Researcher: How does a binder grip a surface built largely from small or nonpolar side chains? This site on a phage tail assembly protein offers a helical stretch rich in alanine and leucine, flanked by loops with some polar groups.

The target sequence is: MNKYLPINIVLQVAKEFDGKELTQLTMRPPTTNDVILSQHHATRVLADGSSHMNEAEAEMHLFAALTGTTREFIGQLEYYDYTQLGKGYDCFLLPLPQYAARCALLFPDSAMESHSPSSEASASESSATGLTTAES

The starting minibinder, 81 residues long, is: NNNFLVENYSEEFQEEFAEVILDGAAVIAKLQAKAKKGKASEEDKRITEELKRLRREAAEAYLNGDEDRTRELMEQIRALL

Structure prediction before any mutation:
Amino acid sequence: MNKYLPINIVLQVAKEFDGKELTQLTMRPPTTNDVILSQHHATRVLADGSSHMNEAEAEMHLFAALTGTTREFIGQLEYYDYTQLGKGYDCFLLPLPQYAARCALLFPDSAMESHSPSSEASASESSATGLTTAES
Amino acid sequence: NNNFLVENYSEEFQEEFAEVILDGAAVIAKLQAKAKKGKASEEDKRITEELKRLRREAAEAYLNGDEDRTRELMEQIRALL
Repeated sequence: MNKYLPINIVLQVAKEFDGKELTQLTMRPPTTNDVILSQHHATRVLADGSSHMNEAEAEMHLFAALTGTTREFIGQLEYYDYTQLGKGYDCFLLPLPQYAARCALLFPDSAMESHSPSSEASASESSATGLTTAES
Repeated sequence: NNNFLVENYSEEFQEEFAEVILDGAAVIAKLQAKAKKGKASEEDKRITEELKRLRREAAEAYLNGDEDRTRELMEQIRALL
């Protein structure tokens, strides 16, 4: 199997999302559009007509998109758990062999499903778009 | 980051390593899905934990530049696929 797989990130502090307690998040591999759209969400027009992009906001929007949650939910994570999302994201930026090694080392329980939403497809689908499509 | 050592491996070995590790991940995912449905045997659970440990040890050896140990661990993973 020669493709990037979703990374399952176990939260040290579970958090509620849409009435469900999430004990883990599944981060899907990012596309270029994911990155660009997240930057757009974090960009605002200043009084002089120029644009400013808040990099921290862009990252939170990106992680929300990749985990199928919201920027607000990402902002409620314990900071340690947020840093683990960052480590997961960084794995996707590596060539496939290094991605495989880093995932196996940093997320040895990645295939462990902390079982928030038992009703759904296997974790590998990264259908963690949360809301209305959480089932997909 | 200290990826210099892995760049010294042959490209063939890098691809072989990736395949073994990711095939192991796929098996773990299948076994955990089986466990989620309440169908996992004791043997399935043991294989899952052994694959997790072997993959972690192989990744550590790989990143440390120890090709011989990496290959040994890859063989052990293959035996469980």

Modeller: All the structures and binding effects discussed here are computed by a prediction model, and none is measured in a laboratory. At the start, binder helix 1 lies against target Met1, Leu96, Pro97, Ala100 and Ala101, among others. Helix 2 covers target Ala101, Arg102 and Ala104, and its Lys52 forms a salt bridge with target Asp109. Each binder mutant is made from, and compared with, the best design so far, called the reference.

Researcher: What does Leu22 to Met, in helix 1, do?

Modeller: Predicted affinity falls. Leucine sits against target Met1, Leu96 and Ala100, whereas methionine reaches Leu5 instead. The flexible, unbranched chain seems to fill the original patch less well, and leucine stays.

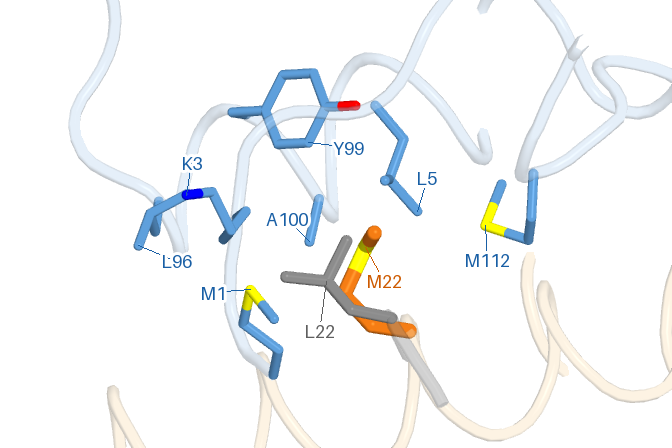
Leu22 to Met near target Met1, Leu5, Leu96 and Ala100, with the old side chain gray, the new one orange and target residues blue. Only one of the repeated predictions is pictured each time, with dashes for its possible hydrogen bonds; some don't hold up in repeat predictions, and the text doesn't count them.

Researcher: What about Ala18 to Leu and Leu22 to Ala in helix 1, with Tyr62 to Arg in helix 2?

Modeller: That mutant is far inferior by the score. In the reference, Ala18 meets target Pro97, Leu22 covers its nonpolar patch, and Tyr62 grazes target Pro97 and Ala101. The mutant cannot be placed reliably, so its contacts cannot show which substitution matters.

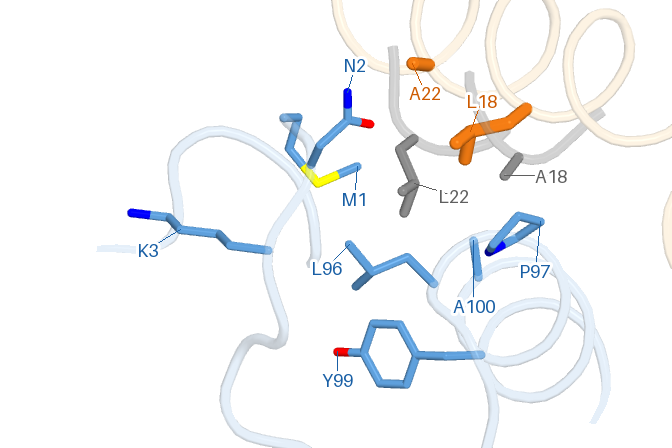
Leu22 to Ala and Ala18 to Leu beside target Met1, Leu96, Pro97 and Ala100.

Researcher: And Lys36 to Glu, late in helix 1?

Modeller: Predicted affinity is essentially unchanged, so the reference stands. Lysine rests on target Ser118, while glutamate finds no lasting partner, suggesting that this contact contributes little.

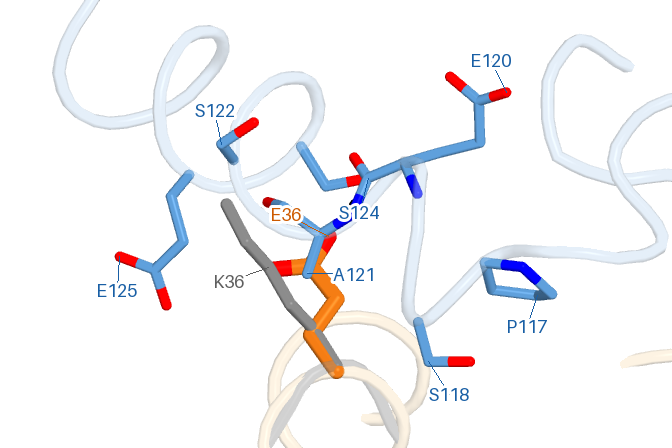
Lys36 to Glu near target Pro117 and Ser118, with the old binder overlaid on the new pose.

Researcher: How does Ala18 to Leu fare alone?

Modeller: It is expected to reduce affinity sharply. Alanine's methyl group fits against target Pro97, and with leucine no dependable complex emerges. There is probably too little room for a larger side chain.

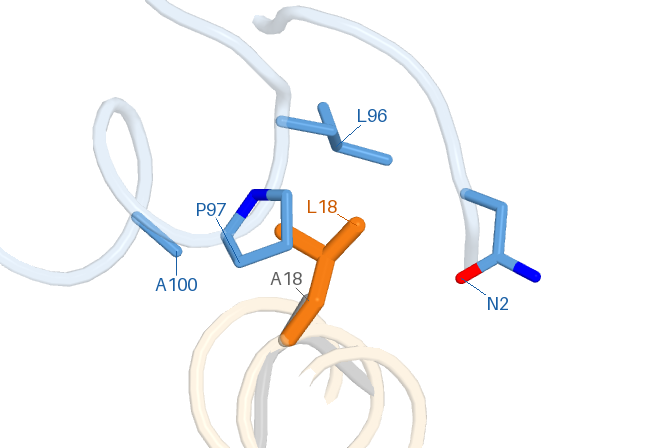
Ala18 to Leu, overlaid on the earlier pose, beside target Leu96, Pro97 and Ala100.

Researcher: Suppose helix 1 takes Leu22 to Val, Gln32 to Lys and Lys36 to Ala.

Modeller: The mutant is far less likely to bind, by the model, and has no settled position. Gln32 only brushes target Ala111 in the reference, and Lys36 appears dispensable. Valine may be too short to cover leucine's patch, although that substitution is not isolated.

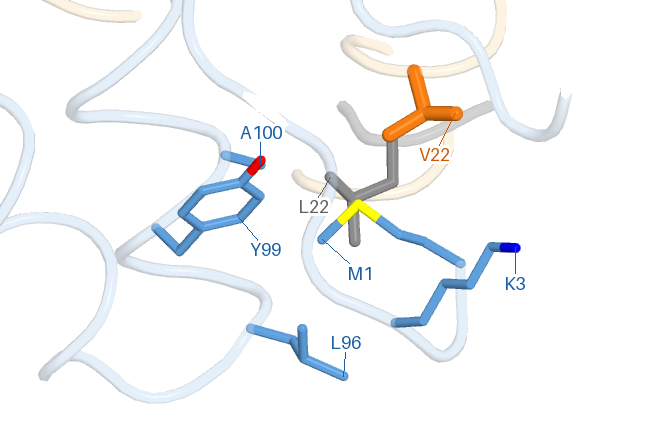
Leu22 to Val among target Met1, Leu96, Tyr99 and Ala100.

Researcher: What happens with Phe17 to Asp in helix 1?

Modeller: Predicted affinity falls steeply. The ring lies against target Ala101, and the aspartate mutant has no trustworthy placement. A carboxylate is costly to strip of water, and this nonpolar surface probably offers nothing in return.

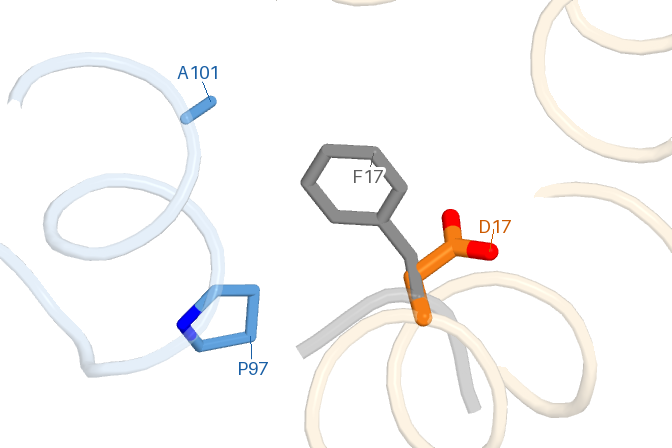
Phe17 to Asp, overlaid on the earlier pose, facing target Pro97 and Ala101.

Researcher: And Gln14 to Ile with Asp23 to Lys, both in helix 1?

Modeller: By the score, the pair is far inferior. Gln14 normally contacts target Pro97, while Asp23 skims target Met1. The mutant's binding geometry is uncertain, and the effects of the branched side chain and the charge reversal cannot be separated.

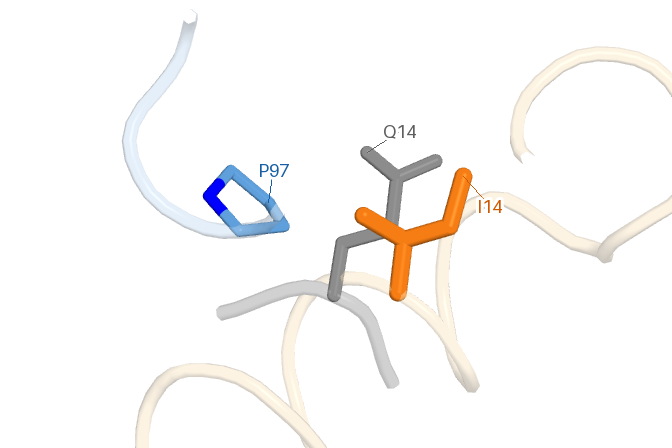
Gln14 to Ile next to target Pro97.

Researcher: What if Phe17 to Ile, Leu22 to Ala and Asp23 to Lys come together?

Modeller: They are expected to reduce affinity greatly, and no clear arrangement forms. Shrinking binder residues 17 and 22 plausibly uncovers target Ala101, Leu96 and Ala100, though the charge reversal near target Met1 could also contribute.

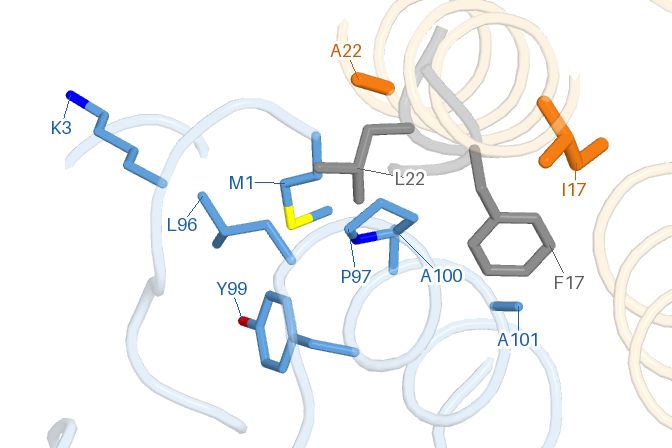
Leu22 to Ala and Phe17 to Ile near target Met1, Leu96, Ala100 and Ala101.

Researcher: What does Gln14 to Asn do?

Modeller: Predicted affinity rises, and this mutant becomes the reference. Asparagine keeps both the amide and the contact with target Pro97 but is one methylene shorter. Binder Phe17 and Tyr62 now also meet that proline, while Leu22 leaves target Met1. The shorter polar chain may let the rings settle closer.

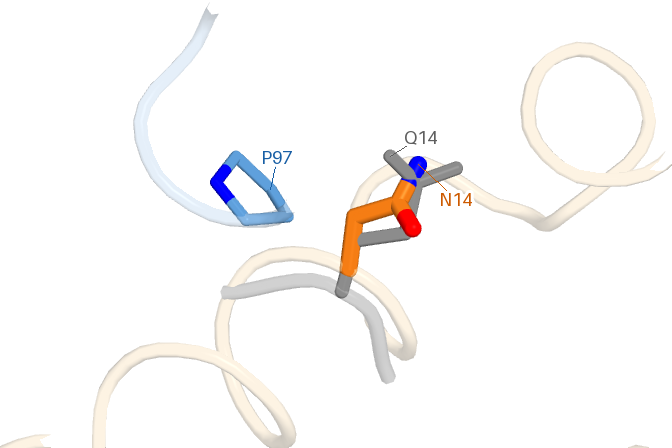
Gln14 to Asn next to target Pro97.

Researcher: How about Ile21 to Leu, Ala26 to Lys and Ala29 to Arg along helix 1?

Modeller: The mutant is superior by the score, so all three are carried forward. The binder shifts, with residue 21 still on target Ala100. Lys26 reaches target Leu5, where alanine has no stable contact. Residue 29 trades target Ala111 for Leu5 and a hydrogen bond to the Pro6 backbone. Binder Leu22 also gains target Leu5 and Tyr99, and binder Gln32 gains target Ala111. The long side chains seem suited to reaching the target's N-terminal loop, but no single substitution can take the credit.

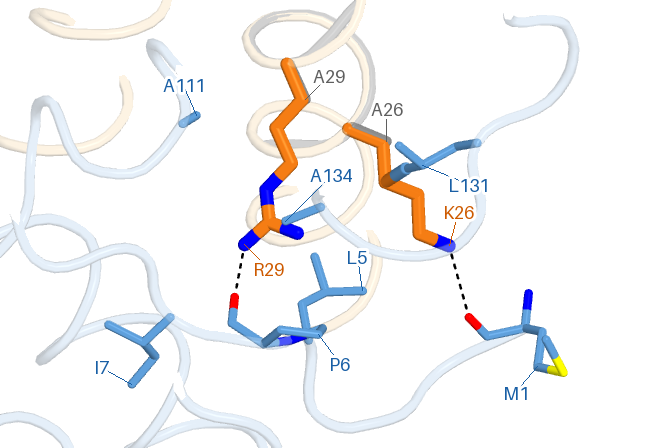
Ala29 to Arg and Ala26 to Lys near target Leu5, Pro6 and Ala111, with the old binder overlaid on the new pose.

Researcher: And Arg56 to Phe in helix 2?

Modeller: Predicted affinity stays about level, so arginine remains. It lightly touches target Ala104, Leu105 and Pro108, whereas phenylalanine rests squarely on Leu105, and binder Leu22 picks up target Asn2. The contacts do not explain why this brings no gain.

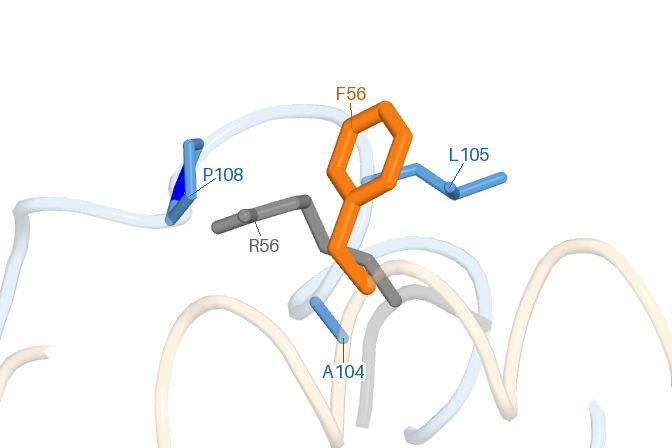
Arg56 to Phe beside target Ala104, Leu105 and Pro108.

Researcher: What of Phe17 to Arg and Ala25 to Ser in helix 1, with Arg56 to Tyr?

Modeller: By the model, binding is much less likely, with no credible placement. The reference has Phe17 on target Pro97 and Ala101, whereas Ala25 just grazes target Leu5 and Arg56 is similarly marginal. A charge replacing the ring is the likeliest cause, though it is not isolated.

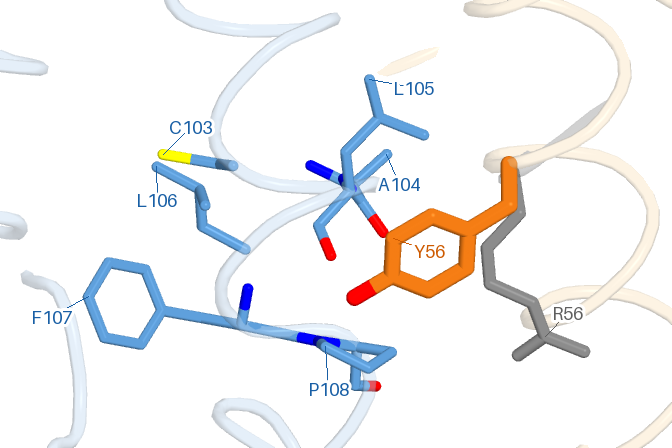
Arg56 to Tyr, overlaid on the earlier pose, near target Ala104, Leu105 and Pro108.

Researcher: And Phe17 to Arg with Lys26 to Val?

Modeller: Predicted affinity falls a long way, and the complex is again undefined. The mutant gives up both the ring on target Pro97 and Ala101 and the lysine on target Leu5. Either loss could matter, but every mutant so far that lacks Phe17 fares badly.

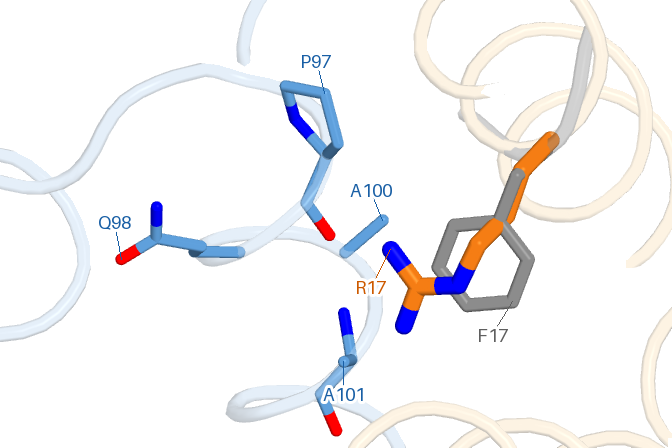
Phe17 to Arg, overlaid on the earlier pose, facing target Pro97 and Ala101.

Researcher: What does Lys37 to Phe do, near the end of helix 1?

Modeller: The mutant is about equal by the score and is not kept. Neither side chain holds a lasting contact with the target, so the ring presumably has nothing to bury itself against.

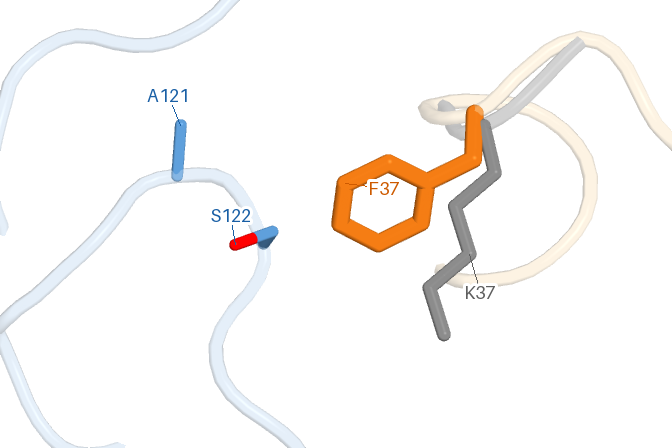
Lys37 to Phe with target Ala121 and Ser122, the old binder overlaid on the new pose.

Researcher: Consider Glu19 to Gln in helix 1 with Arg55 to Ala in helix 2.

Modeller: The pair is expected to enhance affinity, and both enter the reference. Glutamate hardly meets target Asn2, while glutamine, whose amide can donate as well as accept, lies against it and forms a hydrogen bond. Residue 55 loses most of its contact with target Ala104. Binder Leu22 gains target Asn2, and binder Gln32 lets go of target Ala111. The hydrogen bond may explain the gain, but removing arginine's bulk could help too.

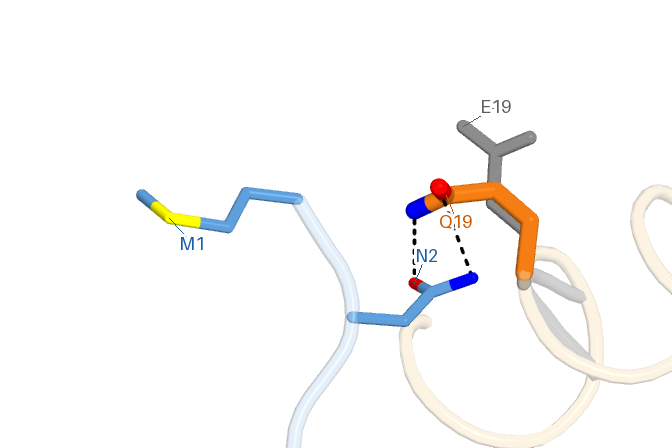
Glu19 to Gln near target Met1 and Asn2, with the old binder overlaid on the new pose.

Researcher: What about Arg29 to Glu in helix 1 with Ala59 to Phe in helix 2?

Modeller: Predicted affinity falls sharply, and no reliable pose remains. Arg29 engages target Leu5 and the Pro6 backbone, and glutamate cannot donate its hydrogen bond. Ala59 sits against target Ala101 and Leu105, where a ring may not fit. Either substitution could be responsible.

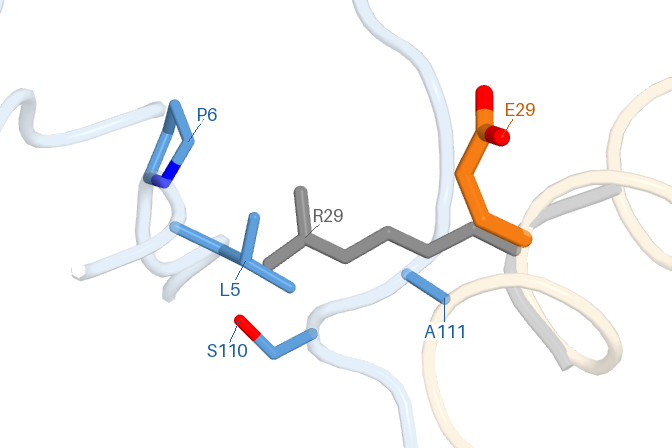
Arg29 to Glu, overlaid on the earlier pose, near target Leu5 and Pro6.

Researcher: Which design is best overall?

Modeller: The one carrying Gln14 to Asn, Glu19 to Gln, Ile21 to Leu, Ala26 to Lys, Ala29 to Arg and Arg55 to Ala. It is far superior to the start by the score, and its interface is predicted with confidence.

Its sequence is: NNNFLVENYSEEFNEEFAQVLLDGAKVIRKLQAKAKKGKASEEDKRITEELKRLAREAAEAYLNGDEDRTRELMEQIRALL

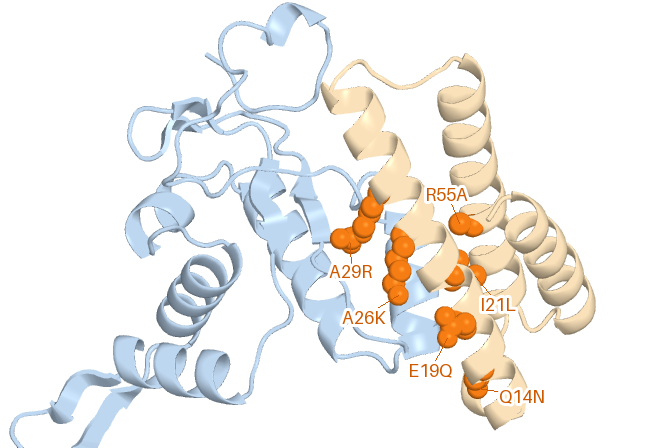
The final complex, with the target pale blue, the binder pale orange and side chains that differ from the start as orange spheres.

Researcher: So what does this target want from a binder?

Modeller: The predictions favor a closely fitted nonpolar core. The binder places aromatic Phe17 on target Pro97 and Ala101, small Ala18 on target Leu96 and Pro97, and leucines 21 and 22 around target Ala100. From helix 2, Ala59, Tyr62 and Leu63 cover target Ala101.

Around that core, they favor polar binder side chains of suitable length: short Asn14 by target Pro97, Gln19 bonding to target Asn2, and long Lys26 and Arg29 along target Leu5, though the last three are supported only in combinations. Binder Lys52 keeps its salt bridge to target Asp109, while the substitutions at binder positions 36, 37 and 56 make little difference when made alone.

The predictions argue against charge at binder position 17, bulk at 18 and replacing Leu22, and more tentatively against an acid at 29 or a large ring at 59.